User: How can a small helical binder cover an oily patch bordered by charged and polar groups? That is the problem at this site on kelch-like protein 7 isoform X1, from Syngnathinae.

The target sequence, possibly just one domain: MASRSKTDDVEDGHFDSIMVGMNNLRKQGTLCDVCLVVQSKQFPAHRIVLAAASKFFKLMFTTSMLESKSYEVELRSVDPEIIELLLEFIYTSQVPADISKVQSLLEVAKQYQIKCLTKVCVKVLKKQTAASRRSGVGMV

The starting 79-residue minibinder: SEEERKARIAKETAEKMLEFASEIDSPKALLNSIDQMLYLIGLAEEKYSGINPDLSFDEKREQLRKVLEKYPEKLVKNQ

This is the structural model for those sequences.
Amino acid sequence: MASRSKTDDVEDGHFDSIMVGMNNLRKQGTLCDVCLVVQSKQFPAHRIVLAAASKFFKLMFTTSMLESKSYEVELRSVDPEIIELLLEFIYTSQVPADISKVQSLLEVAKQYQIKCLTKVCVKVLKKQTAASRRSGVGMV
Amino acid sequence: SEEERKARIAKETAEKMLEFASEIDSPKALLNSIDQMLYLIGLAEEKYSGINPDLSFDEKREQLRKVLEKYPEKLVKNQ
């Protein structure tokens, strides 16, 4: 009678299901109340999701002086490809396999204060550094 | 008055920006965040006269530092 782990699994998928649903809405442009504009490329999204994930977006959307009724919000000093990866992380927890993209994403995670993304990027970069340190095991 | 209300809002905004900035430990990330916020302030509210969105990178950093120094609750001068 000690095996109770089955009940632990019943509710685990609920939060993931909600985020999958929110990501589907983002990809469709449905219920999006903001559009991030980066070098003329447009990224529709949900203000509440961005604010929940990022202290920067929370500050932007909830501070009266920074308040904007505009649907479009221009982001400066960031590449469109990195914003797409940021949004994929926010909605799905996925990070890219390309290490140069992970380094760029770490900078943006710090810029927008997305602590979970910062932690993941640091972990990925530390693992890559350890793997490439030598290891004369492989040759070539 | 309307000017008093705007001054109160500007002070509250600067306090929130100071708290936000105190958590950024990358100089590049900090300056990019400052640039974005100064740009938005310049677009939405023109009353914060010490901040100009067309300033160079170093000038923007210095302007935000001066704004943050005006809020002694966060930036206590060495006595």

Advisor: It has to bury the target's F56, L59, M60 and M65 while accommodating neighbours such as K55, E74, R76 and E107. The starting binder does this with its first two helices. All structures and changes in binding here are predictions, not measurements.

User: Each design mutates the binder's best version so far, the working design, and is compared with it. What does A29N+K60Y do?

Advisor: The predicted effect is negative, and the complex has no reliable pose. Binder A29, in helix 2, originally rests against target K110 and Q111, where a larger, polar asparagine may fit poorly. Binder K60, in helix 3, has no lasting target contact, but its share cannot be separated.

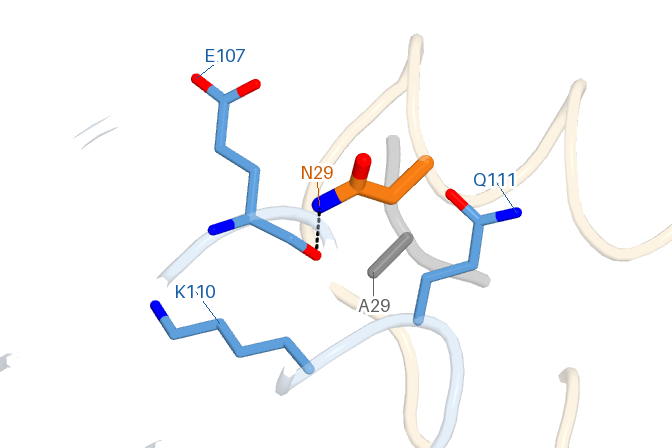
A29N near target E107, K110 and Q111, with the old side chain gray, the new one orange and target residues blue. Throughout, dashed lines are the polar contacts of just the one model drawn; the text goes by what most predictions agree on, which may be fewer bonds.

User: And E23Q+L31P?

Advisor: It ranks lower, and its placement is uncertain. Glutamine removes the charge behind the salt bridge from E23, in helix 1, to target K55. Binder L31 makes no steady contact, but proline there could distort helix 2.

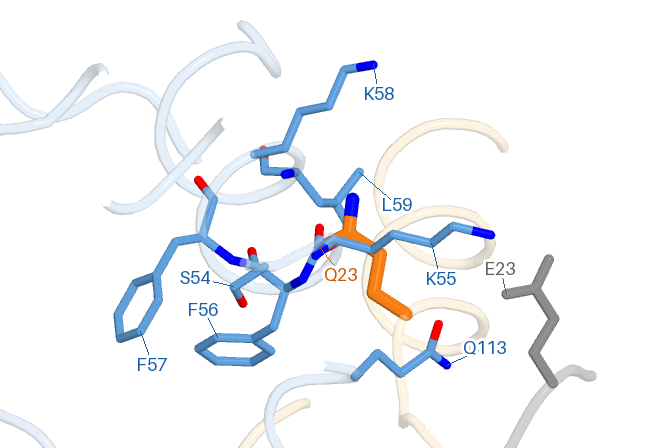
E23Q overlaid on the earlier pose, near target K55, F56, L59 and Q113.

User: What about A10L+F20P+Y39D?

Advisor: This is predicted to be deleterious, with no dependable pose. All three replace interface residues: A10 meets target M65, F20 lies against target K55, F56, L59 and Q113, and Y39 hydrogen-bonds to target E74. Proline may break helix 1, and aspartate could repel E74.

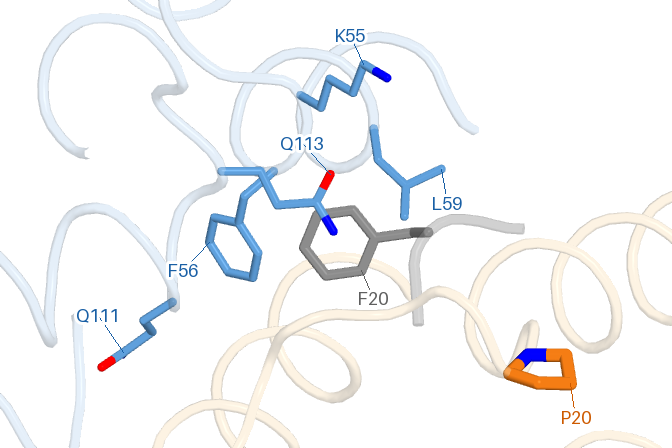
F20P overlaid on the earlier pose, near target K55, F56, L59 and Q113.

User: How does F20L+I24R fare?

Advisor: It ranks lower. Leucine replaces the ring at binder position 20, while arginine puts a charge where loop residue I24 touches target Q113. Without a trustworthy pose, the cause stays open.

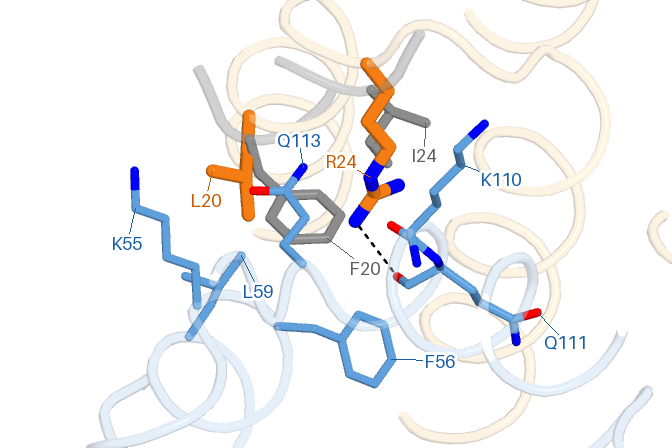
F20L and I24R near target K55, F56, L59 and Q113.

User: And K16I+I24M?

Advisor: The predicted effect is negative. Binder K16, in helix 1, leans on target L59, and I24 on target Q113. Both replacements are hydrophobic, but their shapes may suit these spots less well; the new contacts are unresolved.

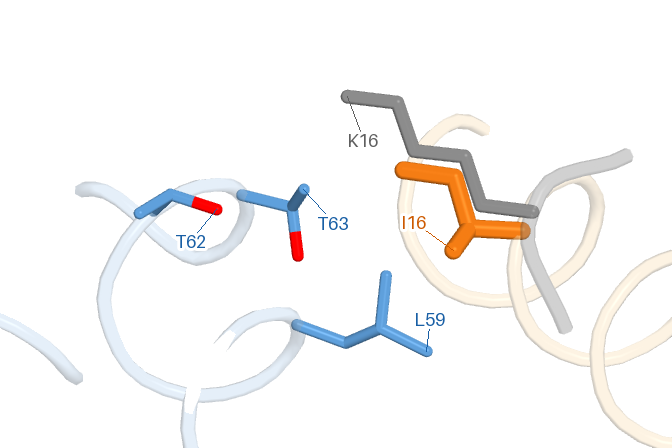
K16I near target L59, T62 and T63.

User: What happens with S26T+S33D+M37A?

Advisor: The design ranks lower and cannot be placed confidently. Binder S26 only grazes target K110. In helix 2, S33 hydrogen-bonds to the backbone of target Q111, and M37 covers target F56 and L59. Aspartate may be awkward beside that backbone, and alanine probably leaves hydrophobic surface uncovered.

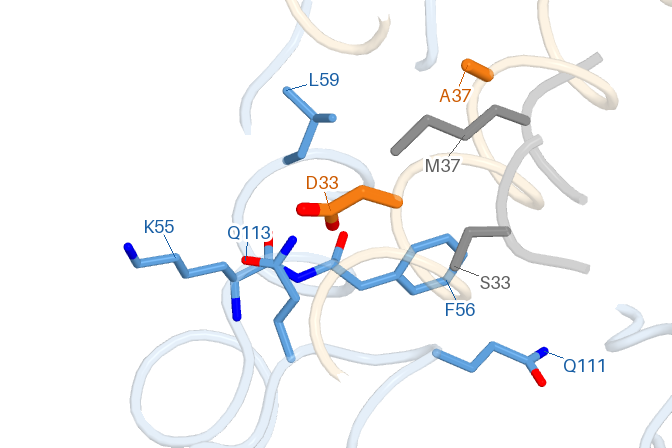
S33D and M37A overlaid on the earlier pose, near target F56, L59 and Q111.

User: How about T13I+E45D+R61Y?

Advisor: It is predicted to be neutral, so the starting binder remains the working design. T13, in helix 1, sits against target T63 and M65, while binder E45 and R61 lack steady contacts. Isoleucine resembles threonine in shape, but the pose is too uncertain to show that it fits.

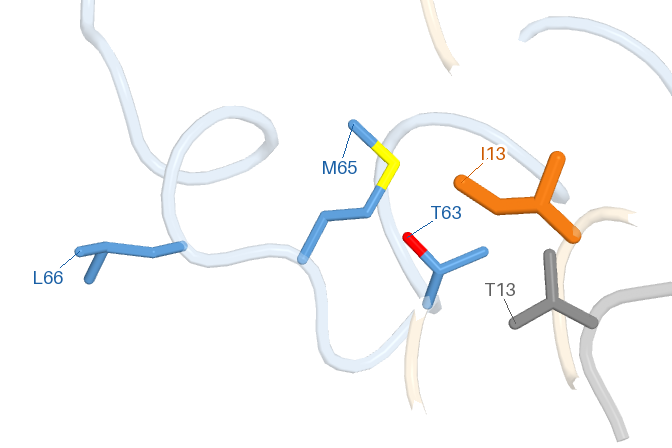
T13I near target T63, M65 and L66.

User: And A10S+K28W?

Advisor: That pair is predicted to be deleterious, with no clear pose. Serine adds a hydroxyl where binder A10 meets oily target M65. Tryptophan replaces a helix 2 lysine that skims target E107, perhaps sacrificing a weak charge attraction.

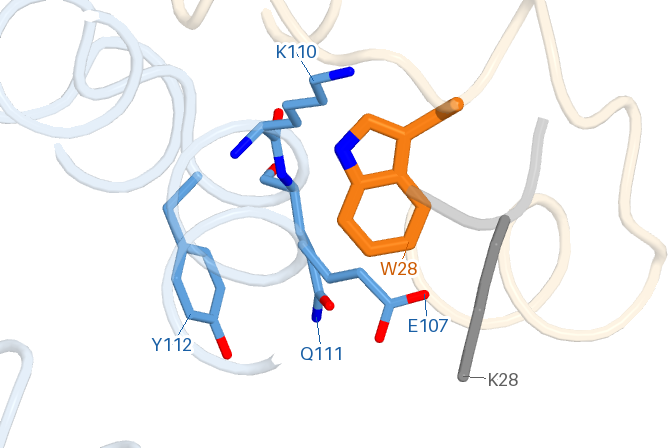
K28W overlaid on the earlier pose, near target E107, K110 and Q111.

User: What does E23N+I24K+A29P do?

Advisor: It ranks lower, again without a reliable placement. Asparagine cannot keep the salt bridge to target K55, lysine brings charge to the contact with target Q113, and proline alters helix 2 beside target K110 and Q111. Any of these could contribute.

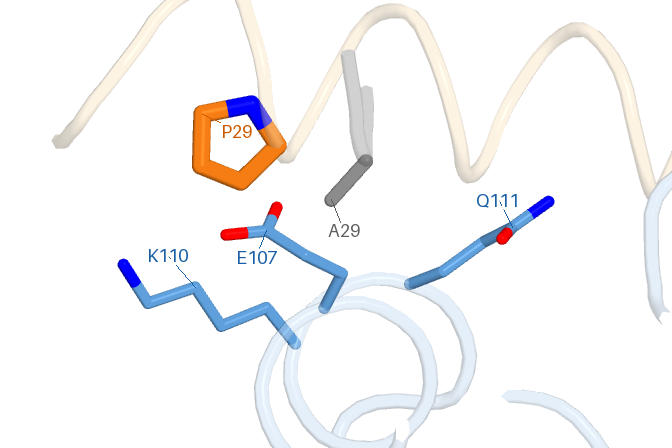
A29P near target E107, K110 and Q111.

User: What about K16L+A44D+S49A?

Advisor: The predicted effect is strongly positive, and this becomes the working design. Binder L16 only brushes target L59 and T63, and loop positions 44 and 49 have no steady contact before or after.

Elsewhere, binder S26 gains a hydrogen bond to target E107, and binder M37 and L40 reach target M65. The S33 hydrogen bond goes, as do the contacts of M37 with target L59 and I41 with target L66. The interface seems to settle differently, but no single mutation can be credited.

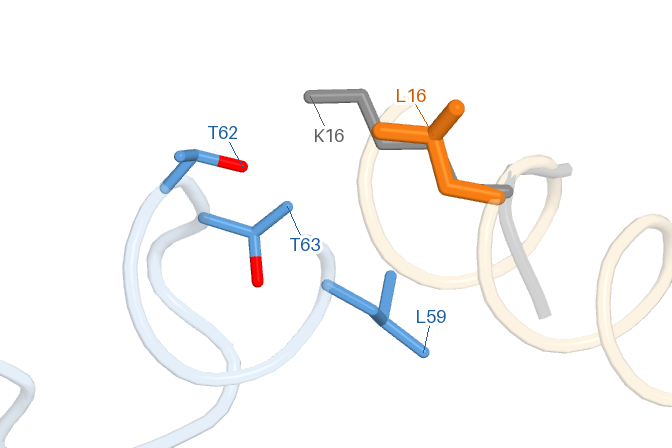
K16L near target L59, T62 and T63.

User: From there, what does E23L+F57P do?

Advisor: It ranks higher, and both mutations join the working design. Binder position 23 trades its salt bridge with target K55 for packing against target Q113, while F20 loses its backbone hydrogen bond to Q113. Nonpolar contact may be worth more here than an ion pair competing with water. However, position 57 in helix 3, though without steady target contact, could also contribute.

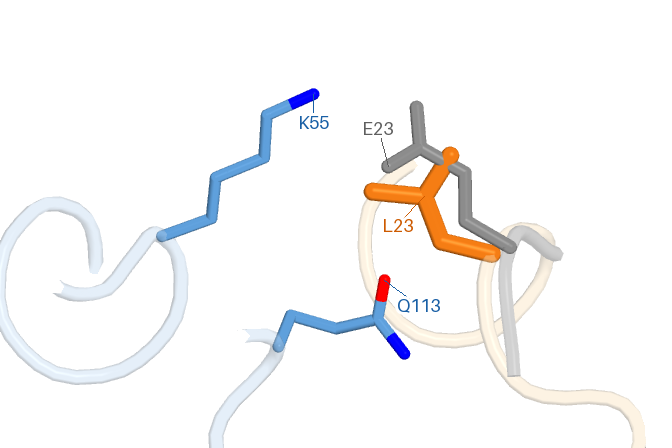
E23L near target K55 and Q113.

User: And F20V+E45D?

Advisor: The predicted effect is neutral, so neither is kept. Valine still meets target K55, F56 and L59 but loses Q113, and binder D45 just reaches target R76. Binder L23 now also touches K55, and S33 regains its hydrogen bond to target Q111, which may compensate for the missing ring.

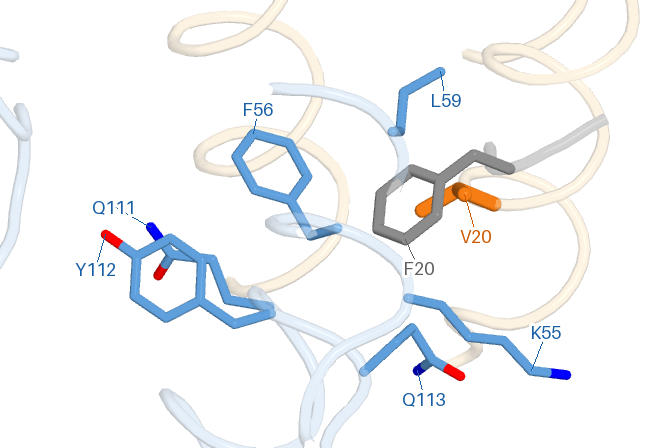
F20V near target K55, F56, L59 and Q113.

User: How does L16Q+D44A+K47E compare?

Advisor: It ranks about level, and the working design stays. Glutamine brushes target L59 and T63 as leucine does, and binder positions 44 and 47 still lack steady contacts. This suggests that neither L16 nor D44 is essential to the earlier gain.

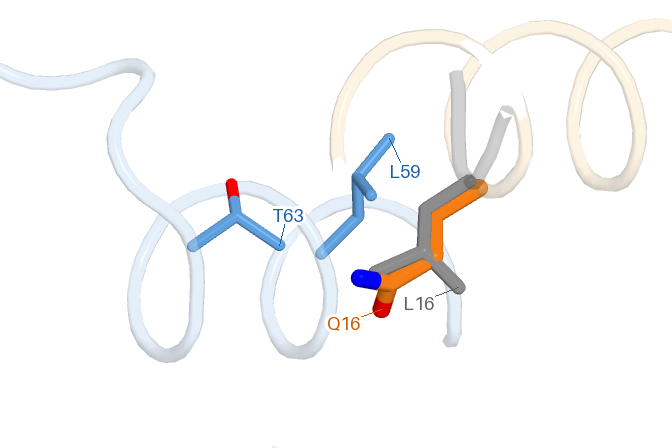
L16Q near target L59 and T63.

User: What about T13F+L23E+N78H?

Advisor: It is predicted to be strongly deleterious, and the pose becomes unreliable. In the working design, T13 hydrogen-bonds to target S64 and lies against M65; phenylalanine lacks the hydroxyl and may crowd that loop. L23E reverses the change beside target Q113, and binder N78 only skims target E67.

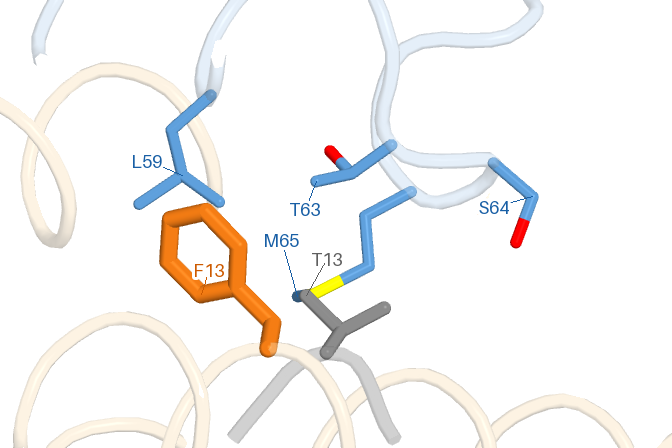
T13F near target T63, S64 and M65.

User: And L16W+N78H?

Advisor: This ranks lower. Tryptophan presses on target L59 but loses the light touch on T63, while histidine skims target E67 much as asparagine does. These contacts do not explain the drop.

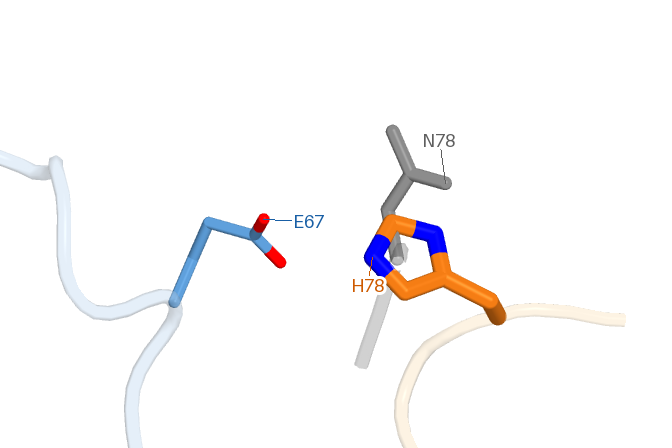
N78H near target E67.

User: What does L16N+L40W do?

Advisor: The predicted effect is negative. Asparagine keeps only a faint contact with target L59. In helix 2, tryptophan retains leucine's contact with target M60 and also lies against M65 and E67. The ring may be too bulky, though position 16 could share the blame.

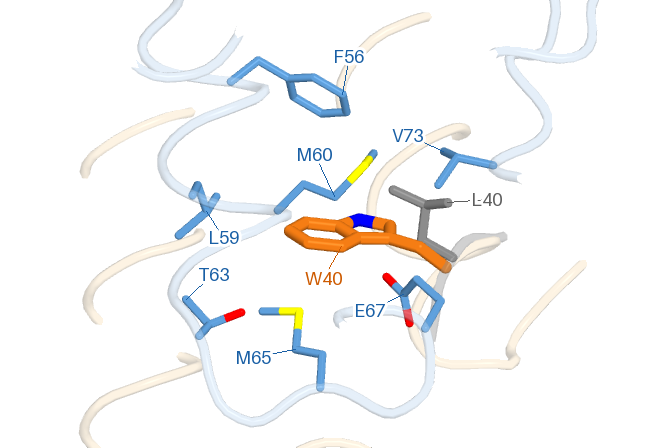
L40W near target M60, M65 and E67.

User: And L23Y+S26A+L40F?

Advisor: It ranks far lower. Tyrosine touches target K55 as well as Q113, and phenylalanine spreads beyond target M60 to F56, E67 and V73. Alanine loses the S26 hydrogen bond to target E107 and merely grazes K110. That loss, or crowding by the rings, may outweigh the added contact.

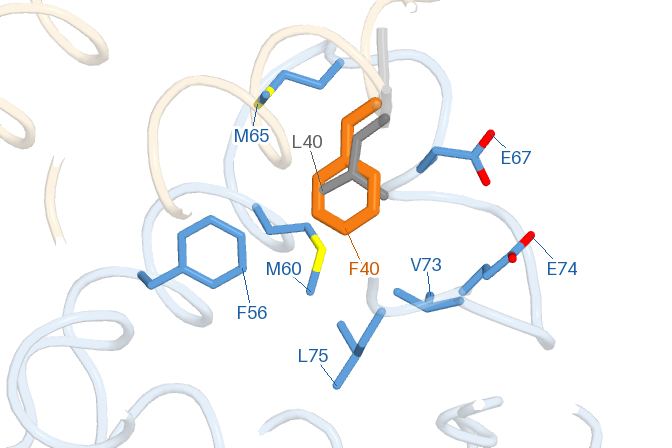
L40F near target F56, M60, E67 and V73.

User: Which design is best overall?

Advisor: The one carrying K16L+E23L+A44D+S49A+F57P, which ranks far higher than the start and has a confidently predicted interface.

Its sequence: SEEERKARIAKETAELMLEFASLIDSPKALLNSIDQMLYLIGLDEEKYAGINPDLSPDEKREQLRKVLEKYPEKLVKNQ

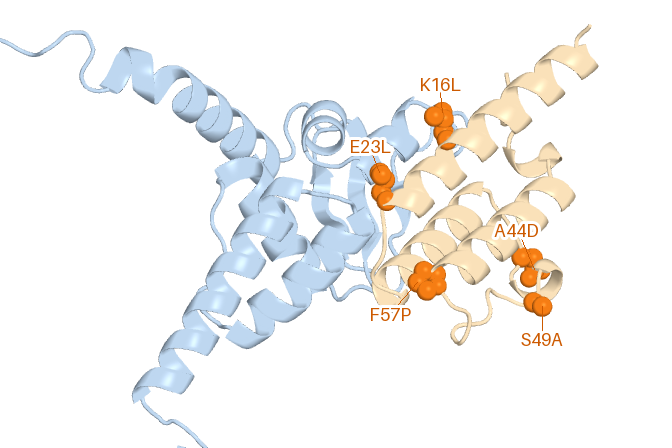
The final complex, with the target pale blue, the binder pale orange and side chains that differ from the start as orange spheres.

User: So what does this target want from a binder?

Advisor: The predictions favor nonpolar cover for target F56, L59, M60 and M65, supplied by binder M17, F20, M37, L40 and I41. Valine appears tolerable at position 20. Binder L23 and I24 lie against target Q113, and a small A29 fits beside target K110 and Q111. Position 16 seems to accept leucine or glutamine.

Around that core, the best model has well-placed polar partners. Binder T13 hydrogen-bonds to target S64, S26 to target E107, Y39 to target E74, and Q36 to the backbone of target E74 and R76. Binder D35 forms a salt bridge with target R76.

Because the mutations come in groups, the cautions are tentative. The predictions favor avoiding proline in the two contacting helices, positive charge at 24, aromatic rings at 13, 16, 23 and 40, and loss of the hydroxyl at 26. On this surface, well-fitting side chains appear to matter more than ones that simply touch more of the target.